# Side-chain swaps in a nanobody against an ABC transporter substrate-binding protein

Target, an ABC transporter substrate-binding protein from Paenibacillaceae: MAWGGDPDVIHTLRTMGDIMNRKTEAEAWISEFEKKLQRIRDQIDVRIEPGTTALTFVYYDKEMLIGGEGGTLGKLIYQDYGFRMPDQLKQYADGGTALSLEAFIANPADYYFTQMTDDEMAELTELFKDPLYSTLPAVKNNRIINVSRQKWNYGPYRVDEAVDELIAQMNKLQ

Starting nanobody (VHH, 114 residues): QVQLVETGGGLVQPGGSLRLSCTASGFRFVMGIVTWYRQAPGKQRELVAVIEPRDGDTNYTDSVRGRFTISRDNTKNMVYLQMNSLKPEDTAVYYCNVPGKDSWGQGTQVTVSS

Folding the sequences together gives this model.
Amino acid sequence: MAWGGDPDVIHTLRTMGDIMNRKTEAEAWISEFEKKLQRIRDQIDVRIEPGTTALTFVYYDKEMLIGGEGGTLGKLIYQDYGFRMPDQLKQYADGGTALSLEAFIANPADYYFTQMTDDEMAELTELFKDPLYSTLPAVKNNRIINVSRQKWNYGPYRVDEAVDELIAQMNKLQ
Amino acid sequence: QVQLVETGGGLVQPGGSLRLSCTASGFRFVMGIVTWYRQAPGKQRELVAVIEPRDGDTNYTDSVRGRFTISRDNTKNMVYLQMNSLKPEDTAVYYCNVPGKDSWGQGTQVTVSS
Repeated sequence: MAWGGDPDVIHTLRTMGDIMNRKTEAEAWISEFEKKLQRIRDQIDVRIEPGTTALTFVYYDKEMLIGGEGGTLGKLIYQDYGFRMPDQLKQYADGGTALSLEAFIANPADYYFTQMTDDEMAELTELFKDPLYSTLPAVKNNRIINVSRQKWNYGPYRVDEAVDELIAQMNKLQ
Repeated sequence: QVQLVETGGGLVQPGGSLRLSCTASGFRFVMGIVTWYRQAPGKQRELVAVIEPRDGDTNYTDSVRGRFTISRDNTKNMVYLQMNSLKPEDTAVYYCNVPGKDSWGQGTQVTVSS
């Protein structure tokens, strides 16, 4: 699951499991994944100051594609770690839409969370050298957290790995 | 909000071909799973084809595999269903959908008749 408009993987698996007549397999995987998420929640000890903002996005084909609050990783970021979207961007909470570069610059967050390949991250890094971006709080303070992948893909196996990487990155903040 | 519009349906003889199109506002198809479903009168809606985000891996229900092809044009923000070797049992209303976005279009009617 990518952050960009991706629904909760659990919800998606239930929908697809019903349609494909594989409900038992889907529910078995969901049960184990929920146990994993609960263990992760019980072990979170990174404290984020209340009111700290974050924006999840993917930089793809020169656009900022917003991830939203509702996906598996988005819920960890916004519900479990307690980040908030910038108020002016709350209309994008469902995810999956493009944010103009002007709106991105005008509505900075304290943190940026991305889920991009190394090549895509290199493109974003080059963009962020421009003075319009380099002074943004998350860029200036090195608060860009990328869950690195070899490629975008969708599936419960890949989401499971992405959760582990996000947690590892968050633990490094202390 | 996500708005989906399906087009390209019509009446065709057995063995014929049609290409369905799906457009969206409020969602970039590259960002999510896109599916085609169909529903014949008196039957439940069934999955036809799936395309994954970005990488574009595809899958199909057995009854259409080898005959139907799902594809995506990210620049135009469009998803297609190419339907070849059509059979009367393919007659249905066809819908595109992004799982997890609670939005359905009106669908497009495909009728395969002699």

The site on the target includes a helical face (His11, Thr12, Thr15, Met16, Ile19), several strands (Val58, Tyr60, Glu63, Leu65, Gly96, Thr97), and loops running from Trp3 to Pro7 and through Asp94 and Gly95. Arg149 lies on another helix. Numbering is sequential along each chain and follows no antibody scheme. All structures and effects on binding described here come from a predictive model, not from experiments.

In the starting nanobody, CDR1 rests on the strands through Phe27, Arg28, Val30 and Met31, while framework Tyr37 and Leu47 and CDR2 Val50 cover the helical face. Binder Arg54 pairs with target Glu120, and binder Lys101 reaches the target's Asp94 loop. Each mutant is made from, and compared with, the best design so far, called the template.

## CDR3 and the edge of CDR1

Lys101→His, in CDR3, has a negative predicted effect. The lysine hydrogen-bonds to the backbone of target Asp94 and Gly95, whereas the histidine lies against target Trp3. The nanobody shifts, and its Arg54 loses contact with target Tyr60. The shorter, mostly neutral ring is probably a poor substitute for a flexible cation reaching toward backbone carbonyls. Lysine stays.

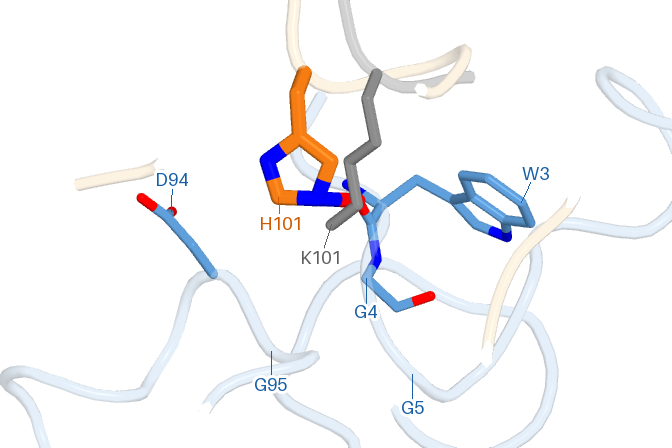
Lys101→His beside target Trp3, Asp94 and Gly95, with the old side chain gray, the new one orange and target residues blue. Throughout, dashed lines are the polar contacts of just the one model drawn; the text follows the consensus of the predictions, so the two can differ.

Gly26→Ala, in CDR1, is predicted to be harmless but brings no gain. The glycine only grazes target Thr97, and the alanine is similarly peripheral to Gly95, Gly96 and Thr97. Although the pose moves and binder Met31 gains a backbone hydrogen bond with target Gly5, the added methyl group seems to bury little surface. The template is unchanged.

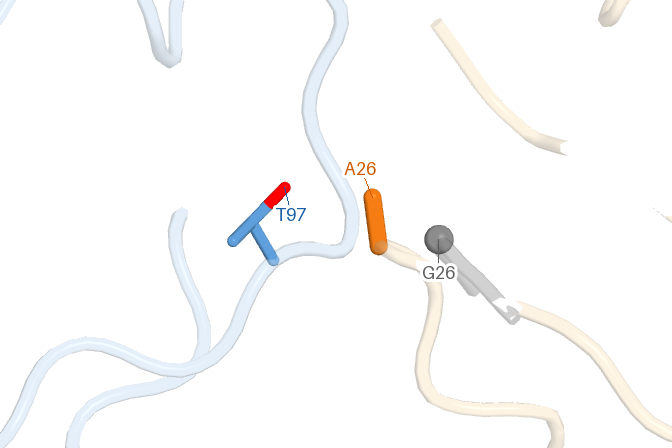
Gly26→Ala, shown with target Thr97.

Gly100→Ile, in CDR3, leaves the nanobody about as likely to bind, by the model. The glycine has no consistent partner, while the isoleucine sits against target Asp8 and His11. New hydrogen bonds also link binder Arg54 to the backbone of target Gln115, and the backbone of binder Pro99 to target His11. The contacts do not explain why these additions yield nothing, and the swap is not kept.

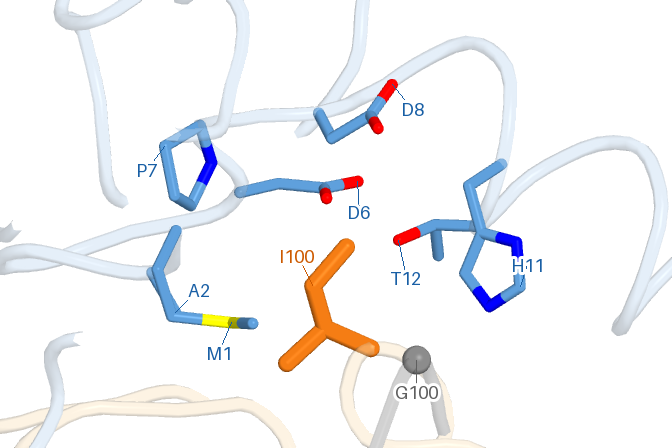
Gly100→Ile near target Pro7, Asp8, His11 and Thr12.

## CDR1 and CDR2 over the strands

Combining Phe27→Val in CDR1 with Arg54→Lys and Asp55→Ser in CDR2 is predicted to be very harmful. In the template, Phe27 covers target Gly96, Arg54 leans on target Tyr60 and forms a salt bridge with Glu120, and Asp55 just brushes target Asn153. The mutant cannot be placed reliably, so its contacts are unknown. Losing an aromatic ring over an exposed glycine could be costly, but no single swap can be blamed. None is retained.

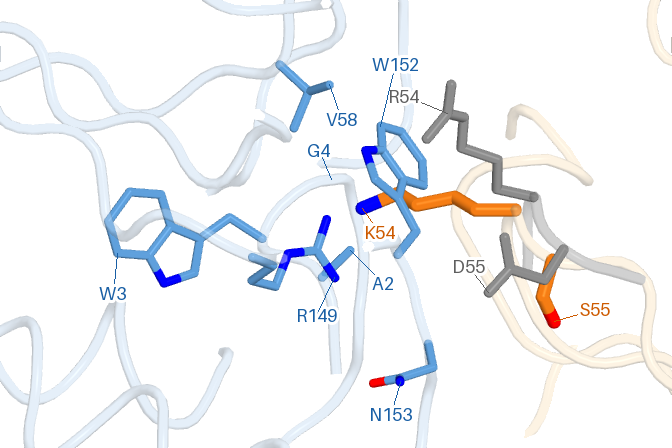
Arg54→Lys and Asp55→Ser overlaid on the template's pose, with target Val58, Arg149, Trp152 and Asn153.

A mutant carrying Val30→Gln in CDR1 plus Arg54→Lys and Asp55→Thr is far less likely to bind, by the model. Binder Val30 and Arg54 both touch target Tyr60 in the template, so two partners of that ring change at once. Again no dependable pose emerges, and the template stands. Both triple mutants share Lys54 and lose Asp55, but neither change is tested alone.

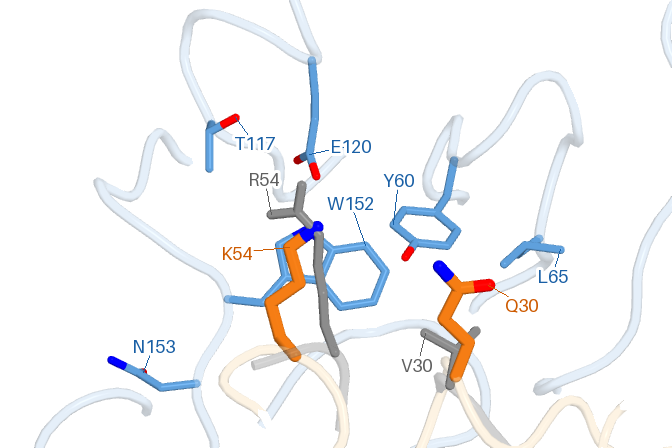
Arg54→Lys and Val30→Gln overlaid on the template's pose, with target Tyr60, Leu65 and Glu120.

## The helical face and the Asp94 loop

Ile33→Leu, in CDR1, is predicted to be helpful. The isoleucine scarcely reaches target Thr12, but the leucine nestles against Thr12, Thr15 and Met16. Binder Asn59 also gains contact with target Ile19, and binder Pro99 with Thr15. Because the two side chains are isomers, the benefit likely comes from shape: branching farther from the backbone may let leucine fill the space beside the helix. This mutant becomes the template.

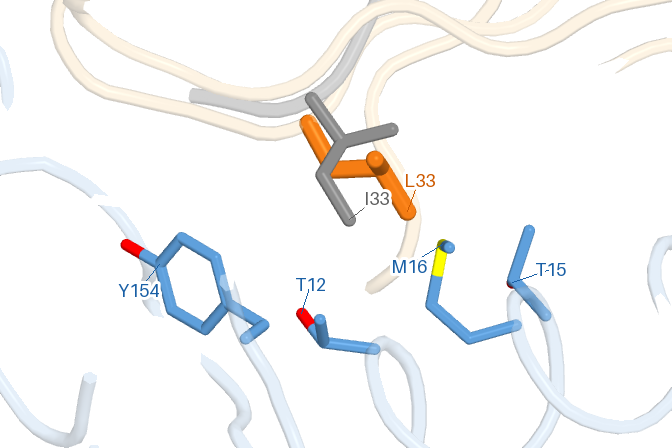
Ile33→Leu with target Thr12, Thr15, Met16 and Tyr154.

For Lys101→Arg, the predicted effect is neutral. In the current template, the lysine touches target Pro7 and hydrogen-bonds to the Asp94 backbone. The arginine bonds to the backbones of both Asp94 and Gly95. Either long cation appears able to serve this loop, and the template keeps lysine.

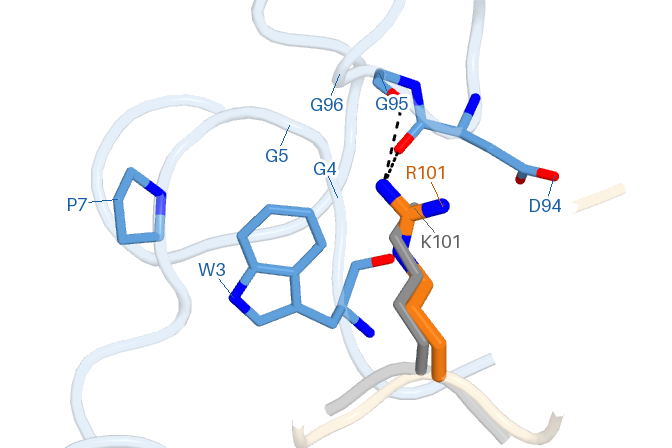
Lys101→Arg among target Pro7, Asp94 and Gly95.

## CDR2 and its neighbouring loops

Arg54→Thr makes binding less likely, by the model. Here the arginine forms a salt bridge with target Glu120, bonds to the Gln115 backbone and rests on Trp152. The threonine instead hydrogen-bonds to target Arg149 and touches Gln150, and the nanobody moves. Binder Arg28 picks up target Asp61, and binder Met31 meets Tyr60 and Arg149, but Phe27, Arg28 and Met31 all lose their hold on target Gly96. That disruption of CDR1 may outweigh the new contacts. The swap is dropped.

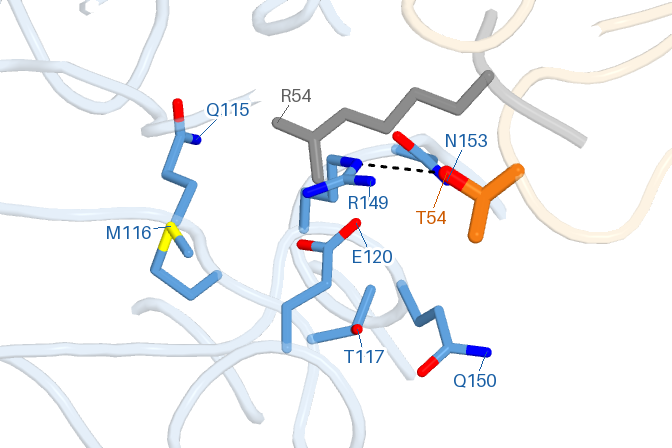
Arg54→Thr with target Gln115, Glu120, Arg149 and Gln150.

Together, Gly26→Ala, Phe27→Tyr and Lys101→Tyr are predicted to make little difference. Ala26 remains marginal, and Tyr27 covers target Gly96 as phenylalanine does. Tyr101 lies against target Asp94 without the lysine's hydrogen bond, and binder Pro99 leaves target Thr15. Position 27 appears to accept either ring, and a charge at 101 is not essential in this combination, although opposing effects could cancel. The template remains as it is.

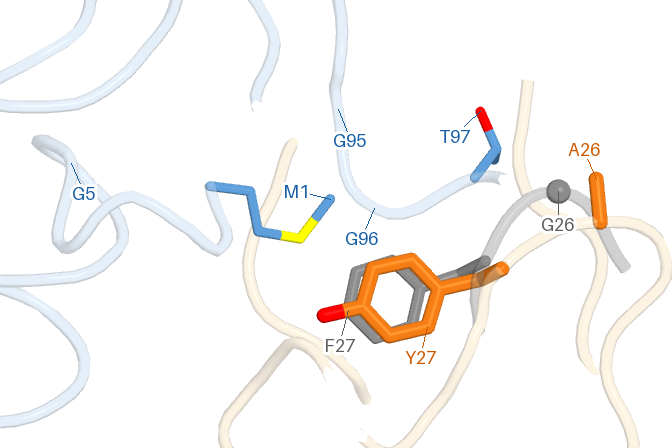
Phe27→Tyr and Gly26→Ala beside target Gly95, Gly96 and Thr97.

Glu52→Arg, a charge reversal in CDR2, has a neutral predicted effect. The glutamate makes only glancing contact with target Met16 and Trp152 to Tyr154, while the arginine approaches the like-charged target Arg149. Binder Arg28 gains target Leu65, Lys101 gains a bond to target Gly95, Arg54 trades target Trp152 for Arg149, and Pro53 loses target Tyr154. Gains may offset the repulsion and losses. Glutamate is retained.

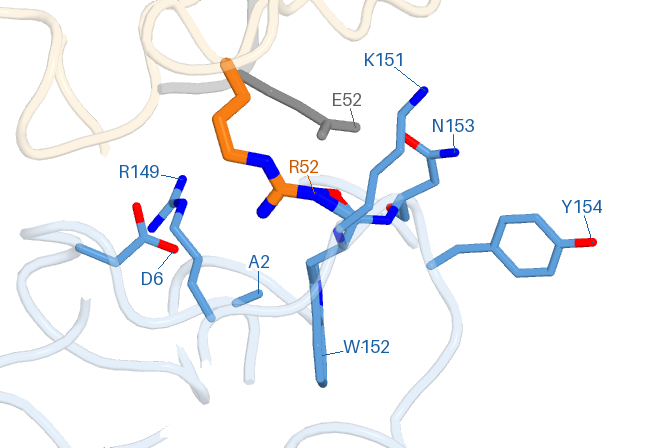
Glu52→Arg near target Arg149, Trp152, Asn153 and Tyr154.

With Arg28→Ile, Pro53→Phe and Asp55→His, the predicted effect is strongly negative. The template's Arg28 ties CDR1 to the target through a salt bridge with Glu63, a backbone hydrogen bond with Gly96 and packing against Thr97. Pro53 meets target Tyr154, and Asp55 hardly touches target Trp152. The model finds no trustworthy arrangement for the mutant. The lost charge pair and a bulkier CDR2 are both plausible causes, and all three swaps are discarded.

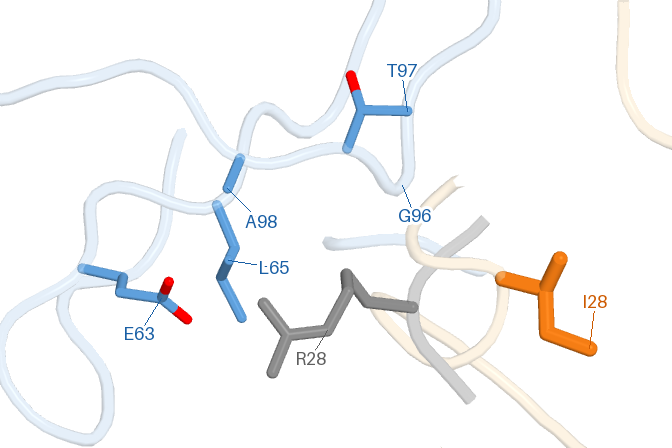
Arg28→Ile overlaid on the template's pose, with target Glu63, Leu65, Gly96 and Thr97.

Arg54→Tyr is more likely to bind than the template, by the model. The arginine's contacts with target Gln115, Glu120 and Trp152 give way to packing against Val58, Tyr60 and Arg149. A broad ring may fit these surfaces well enough to outweigh the salt bridge. Simply removing the charge is an unlikely explanation, because threonine does that too and fares worse. Tyr54 joins Leu33 in the template.

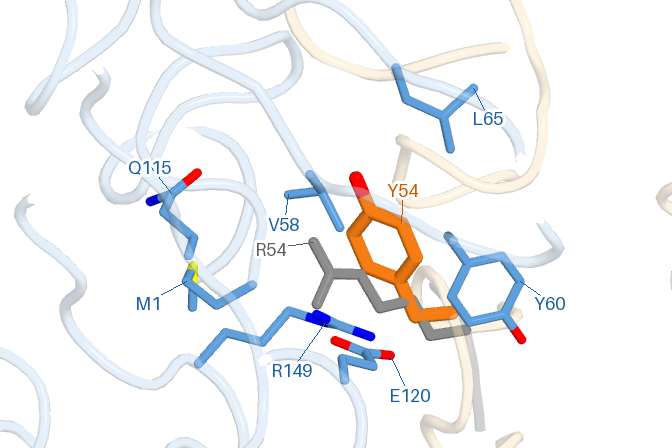
Arg54→Tyr with target Val58, Tyr60, Glu120 and Arg149.

## Around the target's N-terminal loop

Gly100→Asp is predicted to be neither helpful nor harmful. The glycine lightly touches target His11, whereas the aspartate hydrogen-bonds to it and contacts Asp8. Binder Arg28 also gains packing with target Thr97. The nearby negative charge might cancel the new bond, but isoleucine is neutral too, suggesting that this position is simply permissive. Glycine stays.

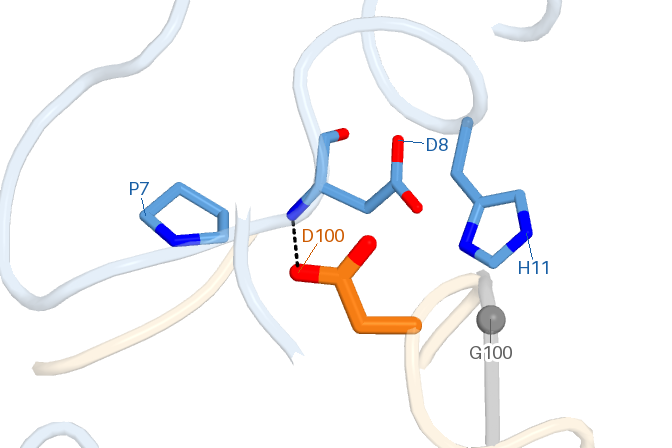
Gly100→Asp beside target Pro7, Asp8 and His11.

The combination of Asp55→Glu in CDR2 with Pro99→Asn and Lys101→Arg in CDR3 has a positive predicted effect. Asp55 only skims target Tyr60 and Arg149, while glutamate, one methylene longer, forms a salt bridge with Arg149. Pro99 rests on target Thr15, while asparagine bonds to the backbone of Gly4 and Gly5 and touches Pro7. Arg101 gives up the lysine's salt bridge with target Asp6, keeps the Asp94 backbone bond, adds one to Gly4 and lies against Trp3.

Elsewhere, binder Arg28, Val50 and Glu52 gain contacts with target Leu65, Thr15 and Met16, respectively. Better reach and additional hydrogen-bond donors may both contribute, but the credit cannot be divided, and Lys101→Arg alone is neutral in an earlier template. All three swaps are carried forward.

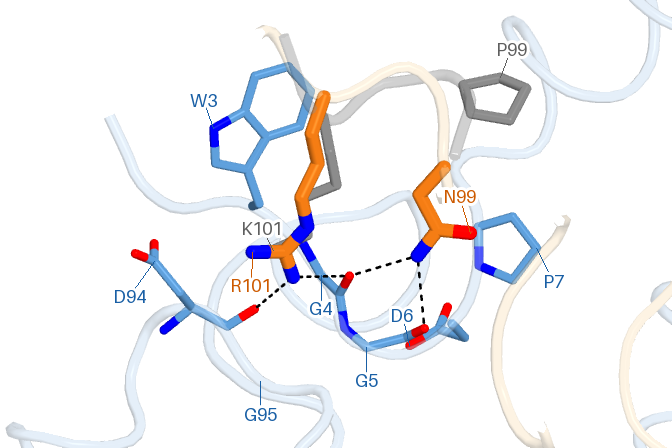
Lys101→Arg and Pro99→Asn with target Trp3, Gly4, Gly5, Pro7 and Asp94.

Asn99→Glu is predicted to be harmful. The glutamate hydrogen-bonds to target Thr15, abandoning the asparagine's contacts with Gly4, Gly5 and Pro7. Binder Asn59 gains target Met16, but binder Phe27, Glu52 and Pro53 lose target Gly5, Met16 and Pro7, respectively. Unlike an amide, a carboxylate cannot donate hydrogen bonds to backbone carbonyls, which probably loosens the hold on this loop. Asparagine is kept.

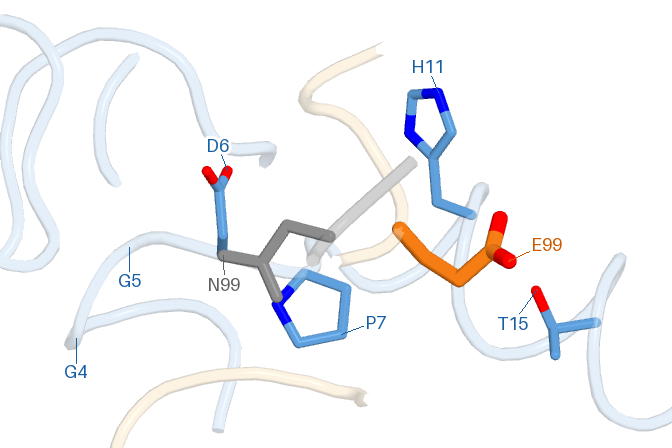
Asn99→Glu with target Gly4, Gly5, Pro7 and Thr15.

## The whole interface

The best design carries Ile33→Leu, Arg54→Tyr, Asp55→Glu, Pro99→Asn and Lys101→Arg. By the model, it is far more likely to bind than the starting nanobody, and its interface is predicted with confidence.

Final sequence: QVQLVETGGGLVQPGGSLRLSCTASGFRFVMGLVTWYRQAPGKQRELVAVIEPYEGDTNYTDSVRGRFTISRDNTKNMVYLQMNSLKPEDTAVYYCNVNGRDSWGQGTQVTVSS

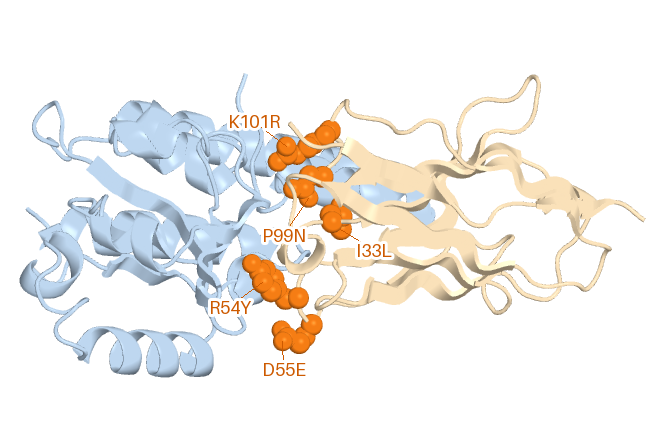
The final complex, with the target pale blue, the binder pale orange and side chains that differ from the start as orange spheres.

Over the target's strands, the predictions favor an aromatic ring at binder position 27 above Gly96, arginine at 28 paired with Glu63, and nonpolar residues at 30 and 31 against Tyr60 and Leu65, though none of these is tested singly. On the helical face, they favor leucine at 33, accompanied by binder Leu47 and Val50. In CDR2, the preference is for tyrosine at 54 among target Val58, Tyr60 and Arg149. Glutamate at 55, an amide at 99 and arginine at 101 are favored as a set, the first pairing with Arg149 and the others bonding to the target's loop backbones.

The predictions disfavor threonine at 54, glutamate at 99, histidine at 101, and the tested combinations that alter CDR1 and CDR2 contacts at once. The swaps tried at 26, 52 and 100 offer no predicted advantage, even where they add contacts.